# Refining a minibinder against a TetR family regulator

The target is a TetR family transcriptional regulator from Paenibacillus. Its site is a broad, mostly helical surface, rich in aromatic and aliphatic side chains, with charged residues among them.

Target sequence: MELKARVMKAAIEAFDEKGIRFTMDDLSAKLGISKRTLYEQIGNKEDVIRLFIQEAFASIKEQEQRVLSDASLDVIEKLKRVIPIMPAFSDVLDYRRAYEIEKTYPELFAEIEGHLQADWDQTLALIEEGIKQQRIKPIHPLILKEMIVGTMDRMLKDRFLLDMNLTYDAALKEMIEILFTGILLEAP

The binder has 64 residues and forms two helices.

Starting sequence: SSSVVVSSEMFFRMVIALLGEIDEVEKNLDEDEDEEEKEDKILQVALTLATILLKIIRSYGSSS

In silico complex, binder last:
């Protein structure tokens, strides 16, 4: 196991024990290394975030493959599970800086964009299958994608959610309901 | 509540938020602190936030 993967495992264990108050001293003790050695191995903040990105996308891909390979799920059920619903903790994250952050971290964003393209290719294929099965109206799938992405981007702007007095999670749930009601062919 | 998968699109937004929080902490650090203390605080915040988000992502995968 690479030291960076050991670092992430140790951080999870330290978080399970101490919550958000775990320290770098706790982490170095769990790994059995000096604090100096720990810093040398993990690098700067960007290196930490890159490790997190790689581990998270690996987990997301694994979860999506379990849904896609589940023969008990029909195409609409698969689609509803892979289209985004924000986790309940989303109210604690500040999404207002999306566009500033992209300019600051261009290499990280390029890496993420590659993952997003692959994920959307898979989701678009599900939408096309739903159309072929006559479970989805004959829409243009790229328009649906752009409605979802564009609305999510708009919700990240500071004044949008505040002006509407909505949480990000509540807005996403309502968007998904509106879109699916509009595109599904199943009788009520 | 946990049969849904966190998508790559949602994760992208989480990474944006995570980087924003880390940059805000860095911007508000005490100018009197030495560079080693500043870097320690930044890395601590980065690891903590990354760990929280990764645990949440993995928890959604384990419930179905």

All structures, and the effect of each replacement on the interface, are computed rather than measured. Each round edits the best design so far, and only improvements carry forward. Replacements come in pairs, so explanations for either one are inferences. Residues belong to the binder unless marked as the target's.

## Round 1: Q44M/T48I

When Q44M/T48I is applied, binding to the target is predicted to strengthen. In helix 2, Q44 hydrogen-bonds to the backbone of target F22 and M24. Methionine gives up those bonds but lies against target F22, T23 and M24. I48 meets target I20 and F22, as threonine does, without bringing a hydroxyl. Nonpolar side chains seem to suit this greasy patch, and both replacements are kept.

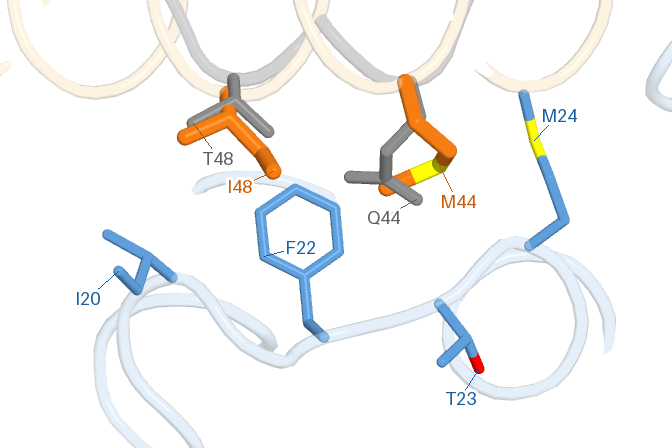
Q44M/T48I beside target I20, F22, T23 and M24, with old side chains gray, new ones orange and target residues blue. Here and below, any dashes link polar atoms that lie close in one sampled model; a bond that most other predictions lack is treated as absent in the text.

## Round 2: I22V/L43I

Judged against the best design so far, I22V/L43I confers diminished predicted binding. L43, in helix 2, reaches target M24, Y39, I42, N44 and V48, whereas isoleucine retains only target N44. In helix 1, shortening I22 exchanges contact with target I49 for target K45. Either loss of hydrophobic packing could be responsible.

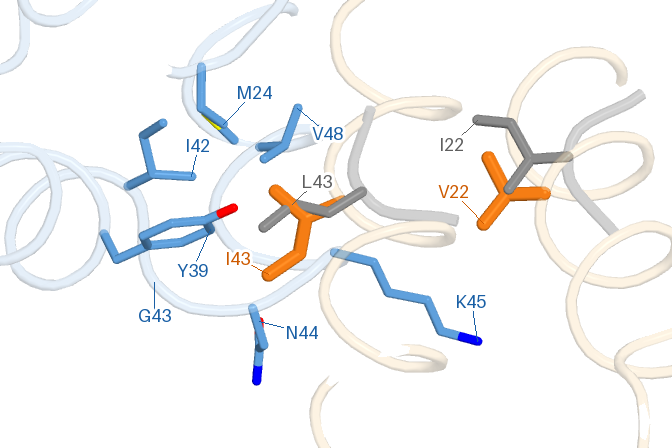
I22V/L43I with target M24, Y39, N44, K45 and V48.

## Round 3: G20K/E24V

The G20K/E24V variant is expected to lose affinity. Both positions sit in helix 1 near target R97. Valine removes the salt bridge from E24 to that arginine, while lysine puts a positive charge where glycine makes only glancing contact. Together they probably turn attraction into repulsion.

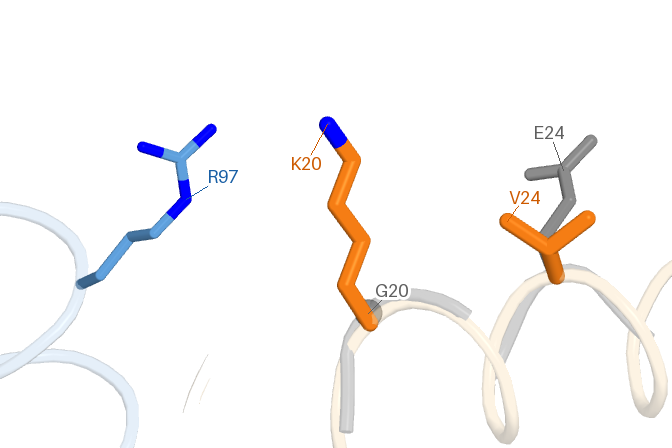
G20K/E24V near target R97, with the old binder laid onto the new pose.

## Round 4: S7K/L19F

S7K/L19F, placed in the best design so far, shifts modelled binding unfavorably. In the N-terminal loop, position 7 leaves target P84 and gains a salt bridge to target E64 and hydrogen bonds to target D119 and T123. In helix 1, F19 keeps most of leucine's neighbors but swaps target F109 for L108. Nearby, V5, S8 and E9 lose packing, which may outweigh the new polar bonds.

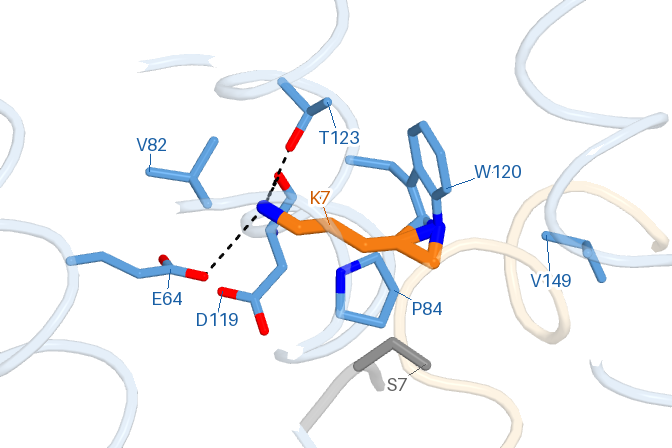
S7K with target E64, P84, D119 and T123, the old binder overlaid on the new pose.

## Round 5: E9D/E21Q

With E9D/E21Q applied, predicted binding weakens. Early in helix 1, E9 touches target L116, W120, V149 and M152 and hydrogen-bonds to the tryptophan. The shorter aspartate reaches only target M152. Farther along, neutral Q21 loses glutamate's salt bridge to target R97 and its hydrogen bond to the backbone of target D94. Reach may matter at one position and charge at the other.

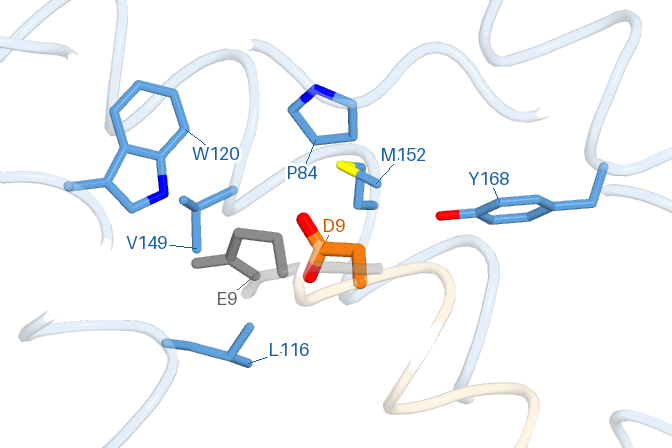
E9D with target L116, W120, V149 and M152.

## Round 6: S8N/Y60K

Compared with the best design so far, S8N/Y60K gives weaker computed binding. At the start of helix 1, N8 retains target L116 but loses target D119. Near the end of helix 2, Y60 rests on target P87, while lysine merely grazes target Q63. Aromatic rings pack well on proline, so losing this pairing plausibly contributes.

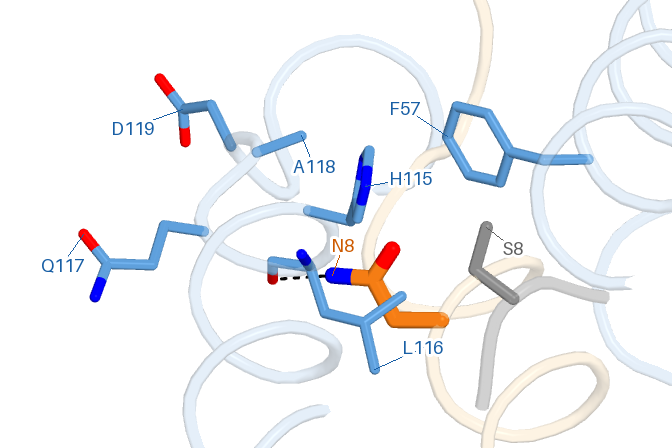
S8N with target F57, L116 and D119.

## Round 7: M14Y/D23L

The M14Y/D23L variant suffers a large loss of predicted affinity. In helix 1, flexible M14 contacts target F89 and L93, but the bulkier tyrosine only brushes target F52. L23 lies against target E100 and Y105, yet cannot reproduce aspartate's salt bridge to target K45 or hydrogen bond to target Y105. The binder also shifts its pose, suggesting that the disruption spreads beyond these positions.

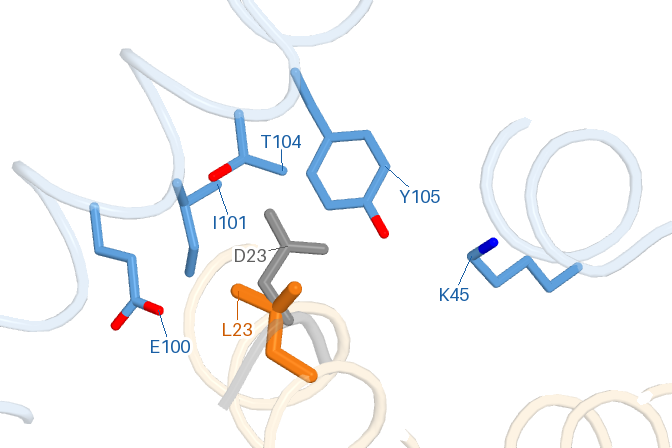
D23L with target K45, E100 and Y105.

## Round 8: V5S/L19N

Introducing V5S/L19N moves predicted binding in an unfavorable direction. V5, in the N-terminal loop, touches target Q63 and E64 and shares a backbone hydrogen bond with target R81. Serine hardly engages that surface. N19 keeps target I49 and Y105 but loses target I101 and F109. A polar amide is probably a poor match for this hydrophobic cluster.

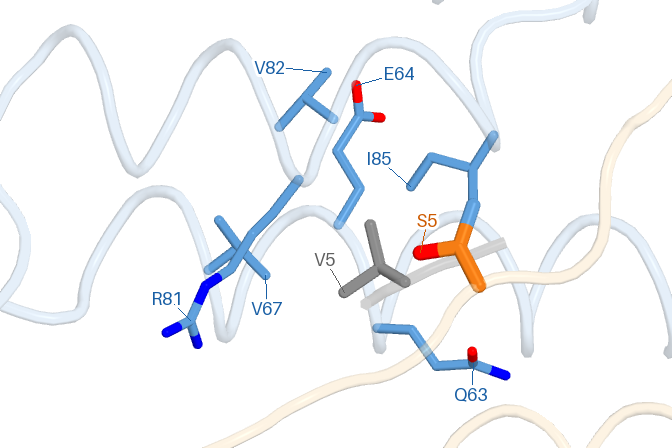
V5S with target Q63, E64, R81 and I85.

## Round 9: V4Q/L49I

When V4Q/L49I is applied, binding is expected to weaken. V4 rests against target I85, a nonpolar contact that glutamine largely gives up. In helix 2, L49 only skims target V92, and isoleucine finds no lasting partner. The loop change is the more visible loss, though an effect of I49 on the binder's own helix cannot be excluded.

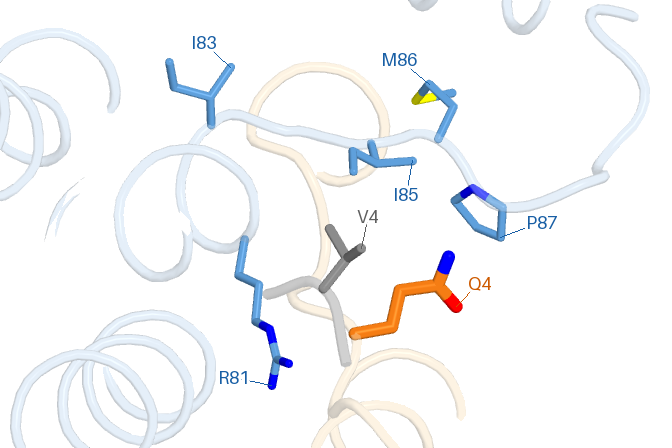
V4Q with target R81, I85 and M86.

## Round 10: I56T/I57V

Against the best design so far, I56T/I57V confers diminished modelled binding. Late in helix 2, T56 keeps target F89 and adds target P87. V57 preserves a backbone hydrogen bond to target Q63 but trades target F52 for A56 and I60. F11 and L18 also lose target F52, while L47 gains it. The smaller side chains may leave a poorer fit around that ring.

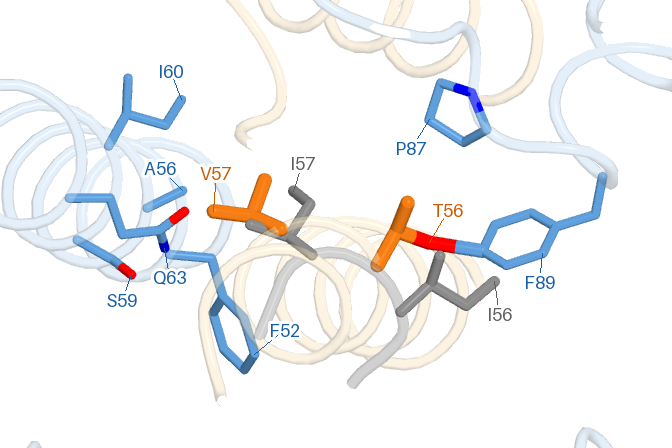
I56T/I57V with target F52, A56, I60, Q63, P87 and F89.

## Round 11: D40N/L43I

The D40N/L43I variant loses predicted affinity. In helix 2, N40 still touches target Y39 but lacks aspartate's hydrogen bond to it. I43 again retains only target N44. The same loss in round 2 suggests that leucine's shape fits here better than its isomer's, although neither round tests L43I alone.

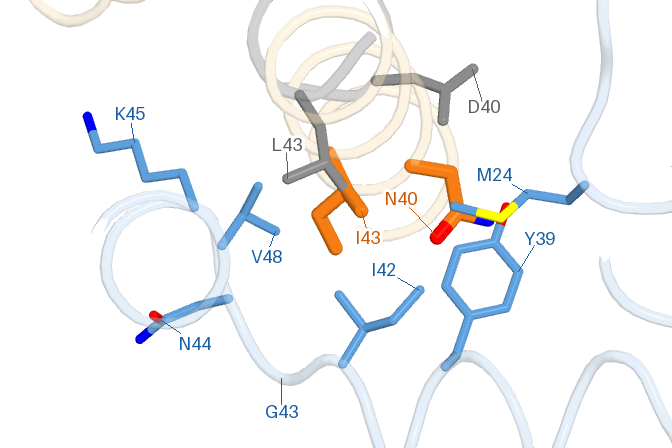
D40N/L43I with target M24, Y39, I42, N44 and V48.

## Round 12: F11M/Y60W

Placed in the best design so far, F11M/Y60W shifts computed binding unfavorably. In helix 1, F11 contacts target F52, I53, A56, F57 and I60, and methionine keeps all but target I53. W60 holds target P87 and adds target F89. These local changes do not readily explain the result, though V15 and L19 both lose contact with target F109.

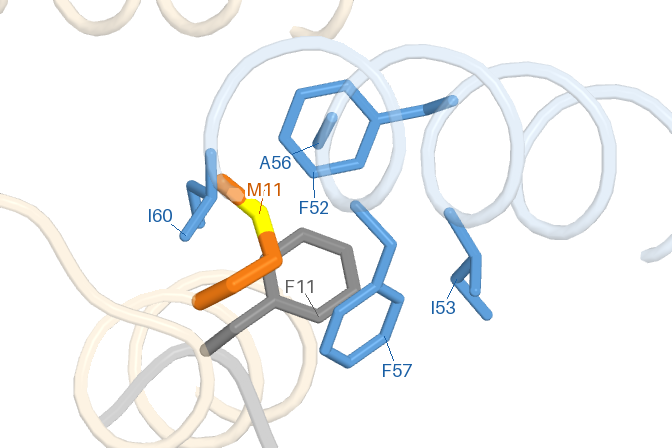
F11M with target F52, I53, A56, F57 and I60.

## Round 13: F11V/A50S

When F11V/A50S is applied, predicted binding strengthens. V11 touches only target A56 and F57, while S50 in helix 2 stays against target F52, as alanine does. Meanwhile M14 and V15 gain target F52, and I57 gains target A56. A compact residue at position 11 may let its neighbors settle closer, but some of those gains also appear in weaker variants, and serine may contribute. Both replacements are kept.

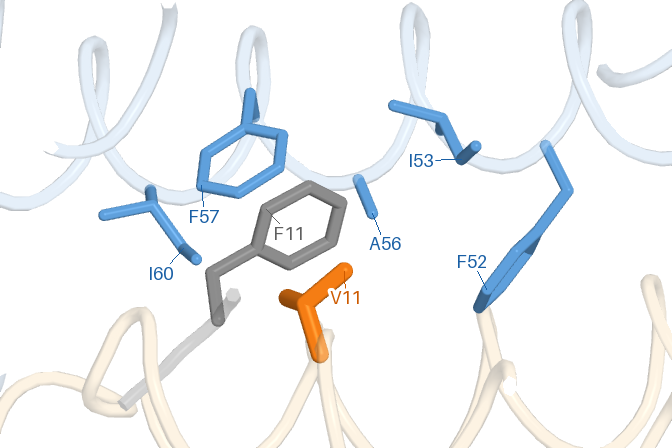
F11V with target F52, I53, A56, F57 and I60.

## Round 14: F12L/L54Y

Judged against the updated design, F12L/L54Y confers weaker predicted binding. In helix 1, L12 keeps target F109 and I112 but loses target E102. V15 and L19 also lose target F109, and I16 loses target I101. In helix 2, Y54 has the same partners as leucine, target M8, I12, F52, E55 and A56. Looser packing along helix 1 is a plausible cause, as is the tyrosine's added bulk.

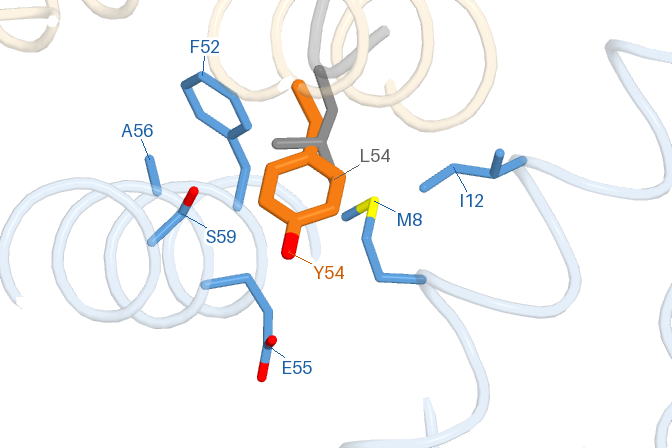
L54Y with target M8, I12, F52, E55 and A56.

## Round 15: F12Y/I52V

The F12Y/I52V variant roughly keeps its predicted affinity. Y12 retains a ring against target F109 and adds a hydrogen bond to target E102, but loses target I112. In helix 2, V52 touches target F15 just as isoleucine does. Gains and losses may balance, and the pair is not carried forward.

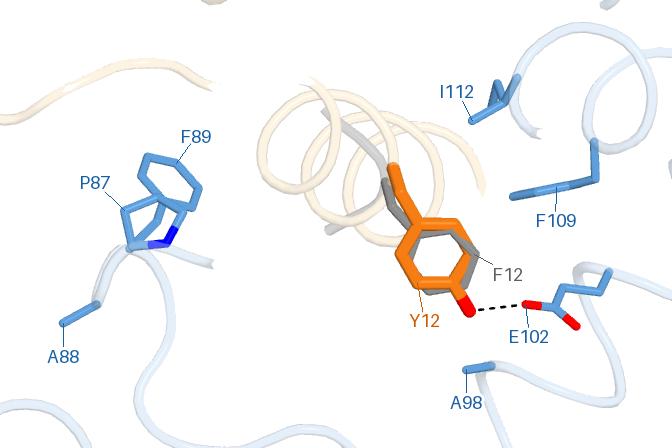
F12Y with target E102, F109 and I112.

## Round 16: R13V/E26Q

R13V/E26Q, placed in the best design so far, leaves modelled binding about where it was. In helix 1, V13 keeps target L93 and adds target F89. Q26 forms a hydrogen bond to target K45 in place of glutamate's salt bridge. Extra nonpolar contact may offset the lost charge pairing. Neither replacement is kept.

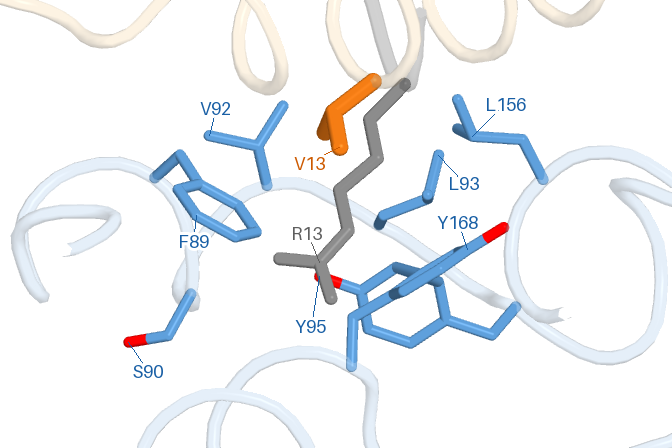
R13V with target F89, L93 and Y95.

## What the target wants from a binder

The best design overall comes from round 13 and carries F11V/Q44M/T48I/A50S. Its predicted binding is far better than that of the starting design.

Final sequence: SSSVVVSSEMVFRMVIALLGEIDEVEKNLDEDEDEEEKEDKILMVALILSTILLKIIRSYGSSS

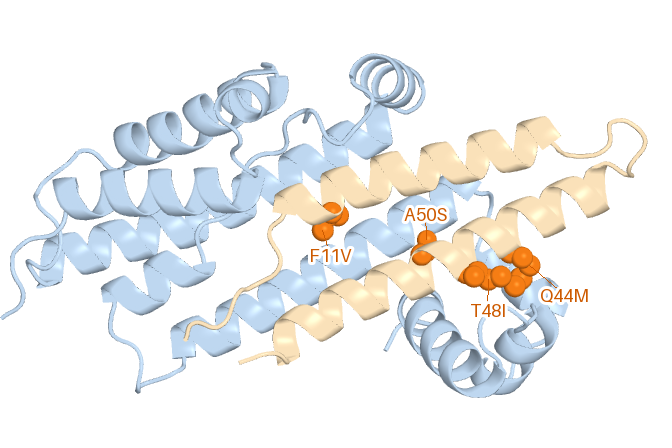
The final complex, with the target pale blue, the binder pale orange and side chains that differ from the start as orange spheres.

The predictions favor a mostly hydrophobic face spanning both helices. On helix 2, nonpolar M44 and I48 cover the patch around target F22, leucine at 43 reaches target M24 and Y39, and S50, L53, L54 and I57 gather around target F52. On helix 1, compact V11 is favored in combination with S50. An aromatic residue at 12 and aliphatic V15, I16 and L19 suit the region around target F109.

Among polar residues, the predictions favor keeping the acidic side chains at 21, 23 and 24 near target K45 and R97, and D40 beside target Y39. Glutamine at 26 is tolerated alongside V13.

With the caution that every replacement has a partner, the predictions argue against positive charge near target R97, polar residues at 4, 5 or 19, isoleucine at 43, shorter side chains at 9, 56 and 57, and above all M14Y/D23L.